# Substitutions in a minibinder against UPF0102 protein A2V92_01755

The target is UPF0102 protein A2V92_01755 from Candidatus Muproteobacteria.

Target sequence: MPADDPVNLSHGRQAEDLARRHLGRNGLKFLQSNYRCPFGEIDLVMLDGDTIVFVEVRYRARADFGAPAETVDARKQGRLRATAAHFLQRERWASKKPCRFDIVAVTGAGTDSLRWLQNAF

Starting binder sequence: EEPYLPVYFFPIDGENSIKFAGKPLSEIIKEFKKEIKKLKKKKSKKSKKFLEQIEAMLEVFEEYLQ

All structures and outcomes described here are computed predictions, not experimental measurements.

1. Is Phe10Tyr + Leu25Met + Val60Ile predicted to impair binding to the target? Result: Yes, predicted binding is impaired. In the starting binder, Leu25 rests against target Phe39, Val60 meets target Phe39, Gly78, Arg79 and Ala82, and Phe10 has no lasting contact. The variant cannot be placed reliably, so crowding near Phe39 is only a possible explanation. The starting sequence remains the working design, the one on which the next substitutions are made.

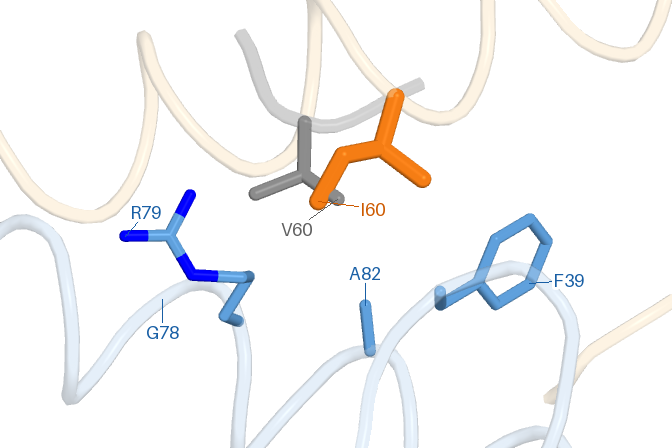
Val60Ile beside target Phe39, Gly78, Arg79 and Ala82, with the old side chain in gray, the new one in orange and target residues in blue. In every panel, a dashed line is a polar contact in that particular model; some don't hold up in repeat predictions, and the text doesn't count them.

2. Which better describes Phe9Asn + Leu25Asp + Val60Thr: a stronger predicted binder than the working design, or a weaker one? Result: A weaker one, with no dependable modelled pose. Binder Phe9 has no persistent contact to lose, but Asp25 and Thr60 put a charge and a hydroxyl where nonpolar side chains cover target Phe39. Burying such groups is probably costly. The substitutions are dropped.

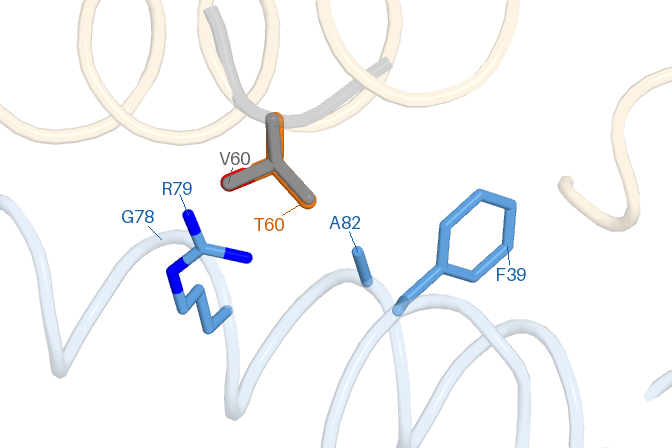
Val60Thr with target Phe39, Gly78, Arg79 and Ala82.

3. Would Pro3Ile + Pro6Asn + Ala21Glu leave the binder binding any differently in the prediction? Result: Yes, it is predicted to bind far more strongly, in a shifted pose. Binder Pro3 makes no steady contact, whereas Ile3 lies against the target's loop residues Pro38 and Phe39. In the binder's first strand, Pro6 only grazes target Ala85; Asn6 forms a backbone-to-backbone hydrogen bond with it, hydrogen-bonds to the backbone of target Leu88, and packs against Leu88 and Gln89. Proline lacks a backbone NH, so replacing it plausibly frees the strand to bond. Binder Tyr4 also gains contact with Gln89, while Glu21, like Ala21, has no firm partner. All three substitutions enter the working design, their separate contributions unknown.

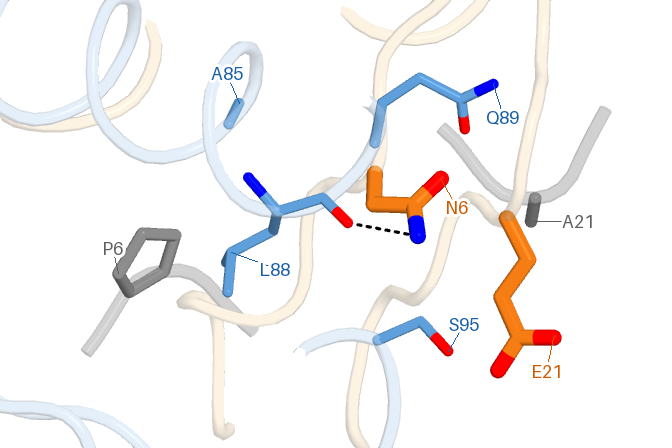
Pro6Asn and Ala21Glu with target Ala85, Leu88, Gln89 and Ser95, the old binder laid onto the new pose.

4. How does Ile3Phe + Phe9Val + Gln53Glu alter the modelled interaction? Result: The modelled interaction is greatly diminished. Binder Phe3 keeps target Pro38 and Phe39 and adds His86, and Glu53 adds a salt bridge to its packing against target Arg81. However, binder Phe9 leans on Arg81 in the working design, and Val9 loses that contact. This loss may outweigh the gains, and the variant is set aside.

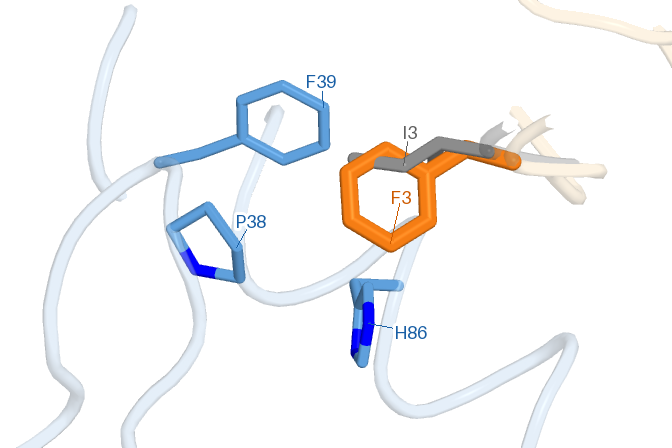
Ile3Phe with target Pro38, Phe39 and His86.

5. What is Leu5Asn + Ala56Asn + Glu63Gln likely to do to predicted binding? Result: Likely diminish it sharply. Binder Leu5 nestles among target Phe39, Ala85 and His86, whereas Asn5 only brushes target Gln89. Binder Gln63 gives up the salt bridges of Glu63 to target Arg75 and Arg79. The pose moves and binder Asn6 loses its hydrogen bonds, which a new bond from Asn56 to the backbone of target Ala74 apparently cannot offset. Nothing is kept.

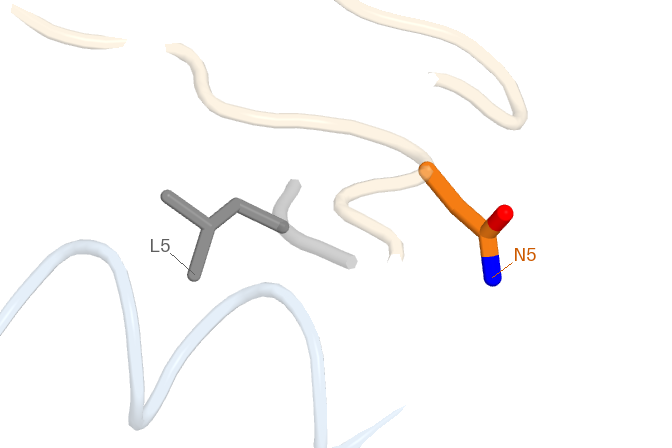
Leu5Asn, the old binder laid onto the new pose, with no target residue near enough to draw.

6. Were the binder to carry Glu59Gln + Phe61Tyr + Glu63Tyr, how would it be expected to fare? Result: Likely far worse than the working design, which stands. In the binder's second helix, Glu59 pairs with target Arg75, Glu63 with Arg75 and Arg79, and Phe61 touches target Phe39 and Ala82. The variant has no trustworthy pose, perhaps because it removes these complementary charges and adds a hydroxyl to a nonpolar patch.

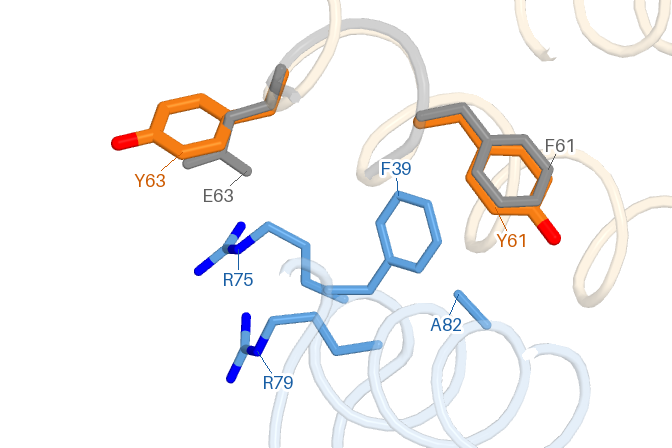
Phe61Tyr and Glu63Tyr with target Phe39, Arg75, Arg79 and Ala82.

7. Does Phe9Tyr + Tyr64Asn impair computed binding? Result: Yes, severely. Binder Tyr9 still meets target Arg81, and Asn64 still meets target Pro38 and Phe39. Binder Gln53 gains a hydrogen bond to target Gln77, but Leu25 parts from Phe39. A small, polar asparagine probably covers the target loop less well than an aromatic ring. The pair is discarded.

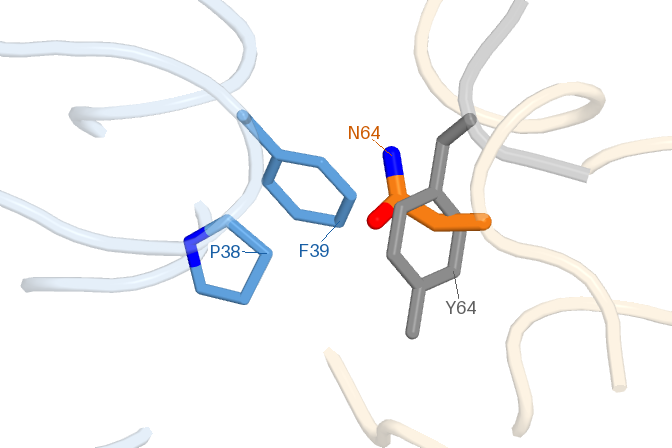
Tyr64Asn with target Pro38 and Phe39.

8. Is Leu5His + Asn6His + Val60Tyr predicted to make a stronger binder or a weaker one? Result: A much weaker one. The modelled binder shifts, with His5 against target Arg92 and Ser95, and His6 bonding to the backbone of Ser95 instead of Ala85 and Leu88. Binder positions 3, 5, 25 and 60 all leave target Phe39, and Glu63 loses target Arg79. Uncovering the hydrophobic patch is a likely cost. The working design is unchanged.

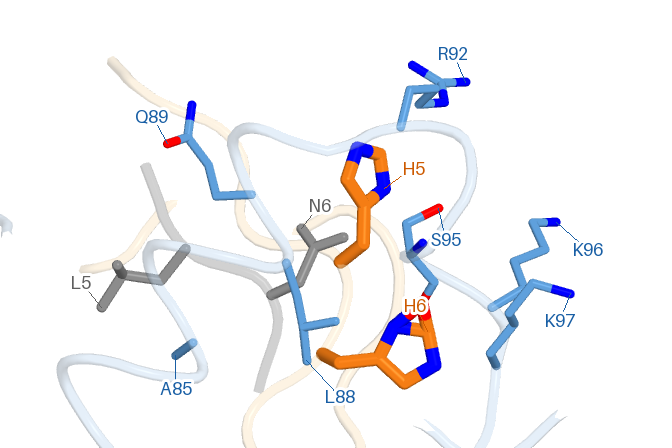
Asn6His and Leu5His with target residues including Ala85, Leu88, Arg92, Ser95 and Lys96.

9. Would Tyr4Phe + Leu25Phe + Glu63Gln make any difference to expected binding? Result: Yes, it is expected to be far weaker. Binder Phe4 hydrogen-bonds through its backbone to target Gln89, and Phe25 stays on target Phe39. Yet binder Ile3 and Leu5 come off Phe39, possibly displaced by the larger ring, and Gln63 again forfeits the salt bridges to target Arg75 and Arg79. None is retained.

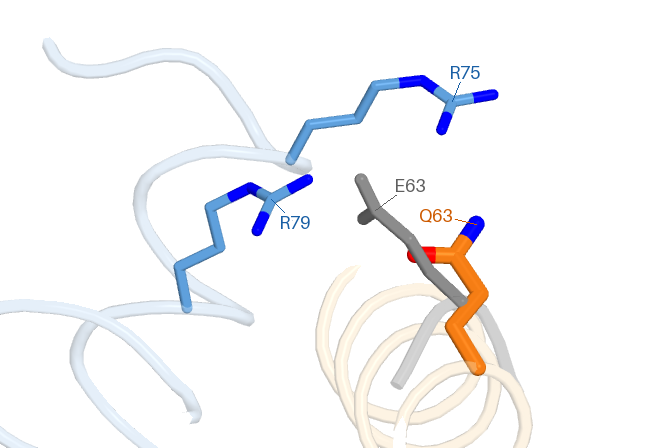
Glu63Gln with target Arg75 and Arg79.

10. How does Asn6Arg + Phe61Leu + Glu63Met change the predicted interaction? Result: It is greatly diminished, and no reliable pose emerges. The binder swaps its hydrogen-bonding Asn6 for a long cation, loses the Phe61 ring beside target Phe39 and Ala82, and loses the charge facing target Arg75 and Arg79. Any of these could be responsible, and all are dropped.

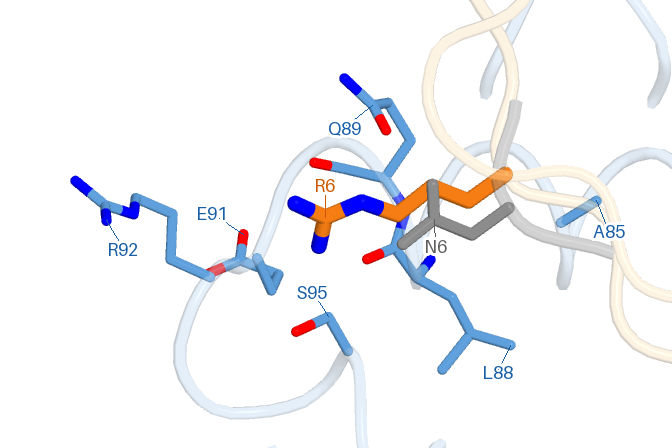
Asn6Arg with target residues including Ala85, Leu88, Gln89 and Arg92, the variant laid onto the earlier design's pose.

11. What is Ile3Leu + Gln53Leu likely to do to modelled binding? Result: Likely diminish it. Binder Leu3 keeps target Phe39 but trades Pro38 for His86, while Leu53 keeps target Arg81 and adds Gln77. Elsewhere, binder Tyr8 loses target Leu88, although Phe10 and Val60 gain packing. These mixed changes do not clearly explain the outcome. The working design stays.

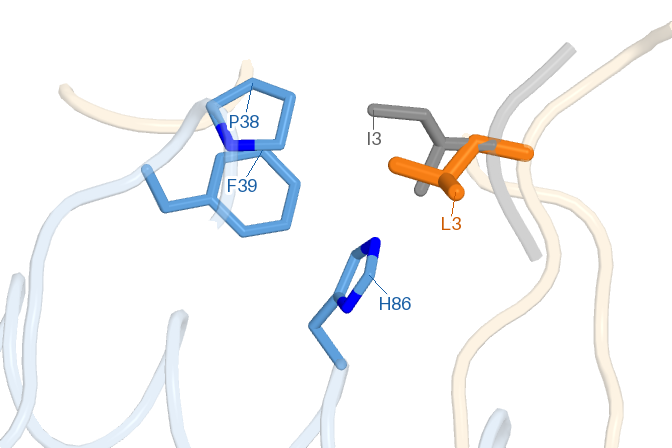
Ile3Leu with target Pro38, Phe39 and His86.

12. With Leu5Phe + Gln53Tyr + Tyr64Trp, how would the binder fare in the prediction? Result: Likely far worse than the working design. Each substitution enlarges a binder residue already in contact: Leu5 with target Phe39, Ala85 and His86, Gln53 with target Arg81, and Tyr64 with target Pro38 and Phe39. The rings may not fit, though the variant's placement is too uncertain to tell. It is set aside.

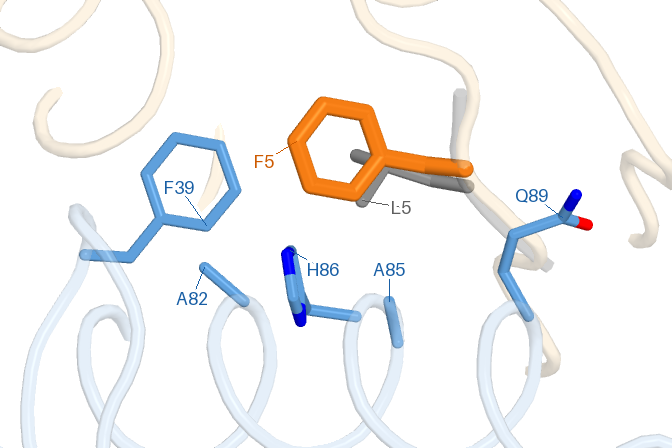
Leu5Phe with target Phe39, Ala82, Ala85, His86 and Gln89, the variant laid onto the earlier design's pose.

13. Is Glu35Arg + Gln53Lys expected to impair binding? Result: No, it improves predicted binding. Position 35, in the binder's first helix, has no sustained target contact before or after. Binder Lys53 lies along target Arg81 as Gln53 does, but brings like charges together, which is normally unfavorable. The contacts do not explain the gain, and neither substitution can be credited alone. Both join the working design.

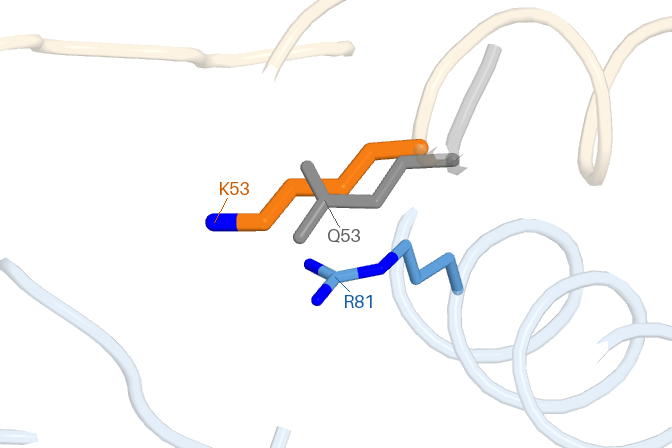
Gln53Lys with target Arg81.

14. Which describes Ile3Thr + Leu5Met + Glu21Ile: a stronger predicted binder, or a weaker one? Result: A far weaker one. Binder Met5 keeps the partners of Leu5, and Ile21 settles against target Lys96. But Thr3 loses target Pro38 and scarcely reaches Phe39, Asn6 loses its backbone bond to target Ala85, and Tyr8 leaves target Leu88. The binder's first strand and preceding loop seem to loosen. Nothing carries forward.

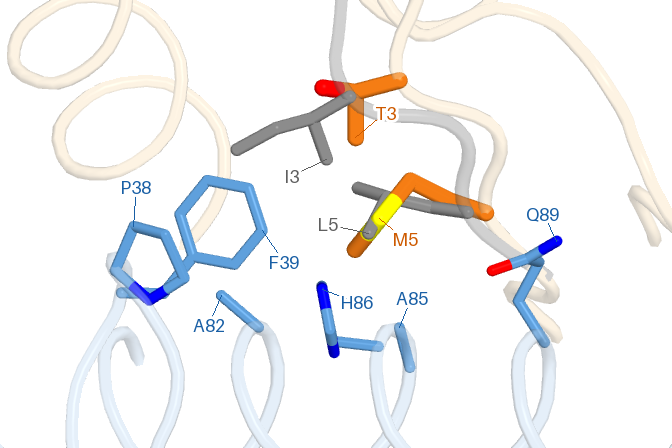
Leu5Met and Ile3Thr with target residues including Pro38, Phe39, Ala85 and His86.

15. Would a binder with Gly22Gln + Glu63Tyr + Tyr64Leu be predicted to bind any differently? Result: Yes, far more weakly, with no credible modelled pose. Binder Gly22 only skims target Gln89, and a side chain there may crowd it. Removing the charge opposite target Arg75 and Arg79, and the ring over target Pro38 and Phe39, could also contribute. The variant is discarded.

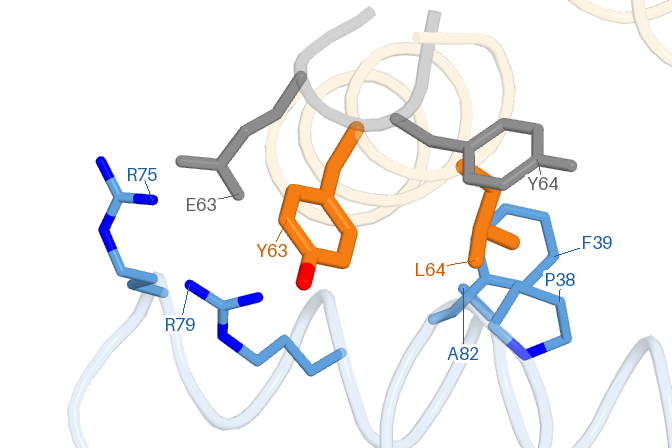
Tyr64Leu and Glu63Tyr with target Pro38, Phe39, Arg75, Arg79 and Ala82, the variant laid onto the earlier design's pose.

16. How does Ile3Leu + Tyr8Ser + Tyr64Ile alter the computed interaction? Result: It is greatly diminished. The pose shifts, and binder Leu3 reaches target Phe39, Ala82, Ala85 and His86 while Leu5 loses Phe39 and His86. Neither Leu3 nor Ile64 holds target Pro38, and Ser8 lacks the contact of Tyr8 with target Leu88. Losing the broad aromatic surfaces plausibly unseats the binder. The working design stands.

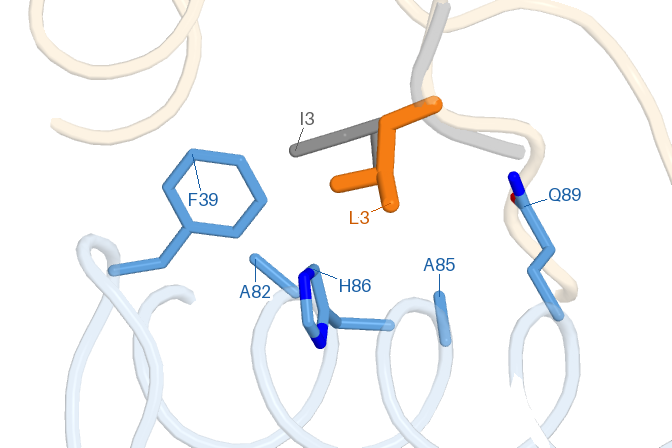
Ile3Leu with target Phe39, Ala82, Ala85, His86 and Gln89, the old binder laid onto the new pose.

17. What is Leu5Val + Glu63Leu likely to do to predicted binding? Result: Likely diminish it. The binder's shorter Val5 retains target Phe39 and Ala85 but not His86, and uncharged Leu63 cannot pair with target Arg75 and Arg79. New packing between binder Val60 and target Ala82 appears insufficient to compensate. Neither substitution is kept.

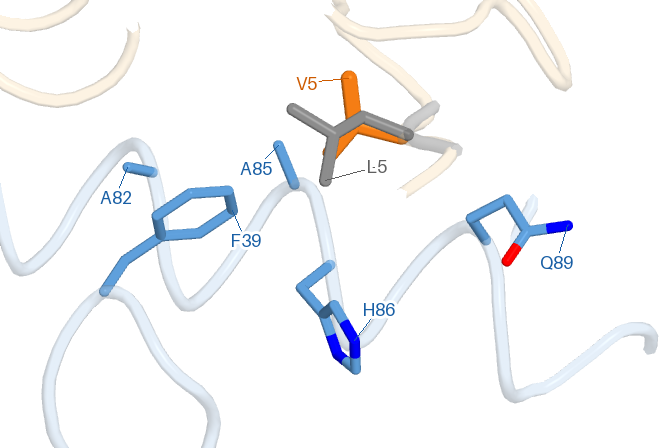
Leu5Val with target Phe39, Ala82, Ala85, His86 and Gln89.

18. Were the binder to carry Tyr8Glu + Asn16Phe + Lys53Gln, how would it be predicted to fare? Result: Likely worse than the working design. Binder Glu8 gives up target Leu88 and only brushes target Arg81 and Lys97. Restored Gln53 makes merely glancing contacts, and position 16 has no steady partner either way. Binder Ile3 also loses target Pro38, and Leu25 loses target Phe39. Reduced nonpolar packing is a plausible cause, and the substitutions are dropped.

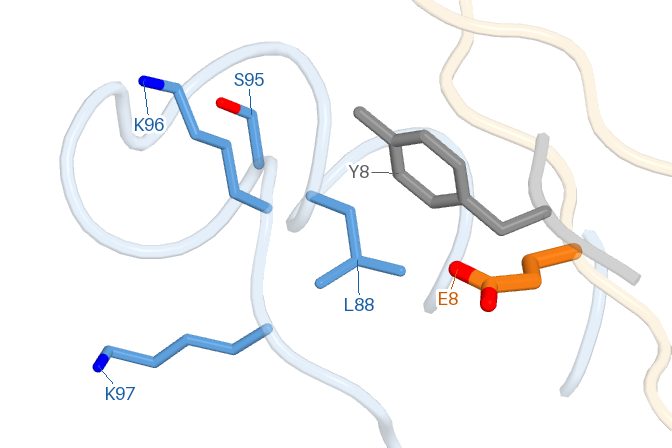
Tyr8Glu with target Leu88, Ser95, Lys96 and Lys97.

The best design carries Pro3Ile + Pro6Asn + Ala21Glu from step 3 and Glu35Arg + Gln53Lys from step 13. It is predicted to bind far better than the start, with a confidently modelled interface.

Final binder sequence: EEIYLNVYFFPIDGENSIKFEGKPLSEIIKEFKKRIKKLKKKKSKKSKKFLEKIEAMLEVFEEYLQ

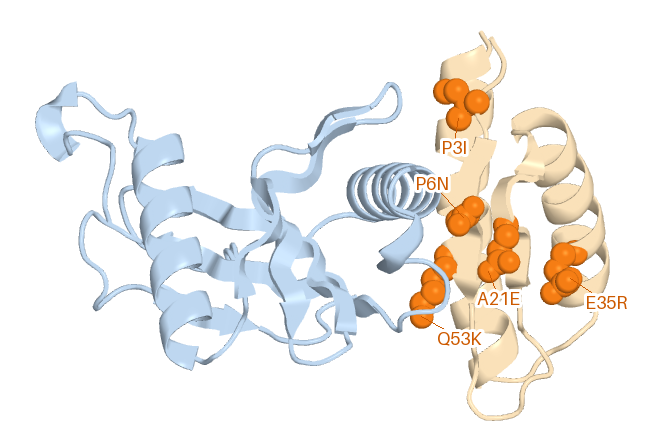
The whole final complex, with the target in pale blue, the binder in pale orange and side chains that differ from the start as orange spheres.

The predictions favor a nonpolar cover for target Phe39, formed by binder Ile3, Leu5, Leu25, Val60, Phe61 and Tyr64, with Ile3 and Tyr64 also reaching Pro38. They favor a first strand whose Asn6 hydrogen-bonds to the target backbone at Ala85 and Leu88, flanked by aromatic Tyr4 on target Gln89 and Tyr8 on Leu88. Acidic binder residues at 59 and 63 suit target Arg75 and Arg79. Target Arg81 is instead met by packing from binder Phe9, Lys53 and Met57, without a salt bridge.

The predictions disfavor prolines at binder positions 3 and 6, polar or bulkier replacements around target Phe39, loss of the rings at binder positions 8, 9, 61 and 64, and neutralizing Glu63. Because every step combines substitutions, these preferences are inferred from the combinations rather than established one residue at a time.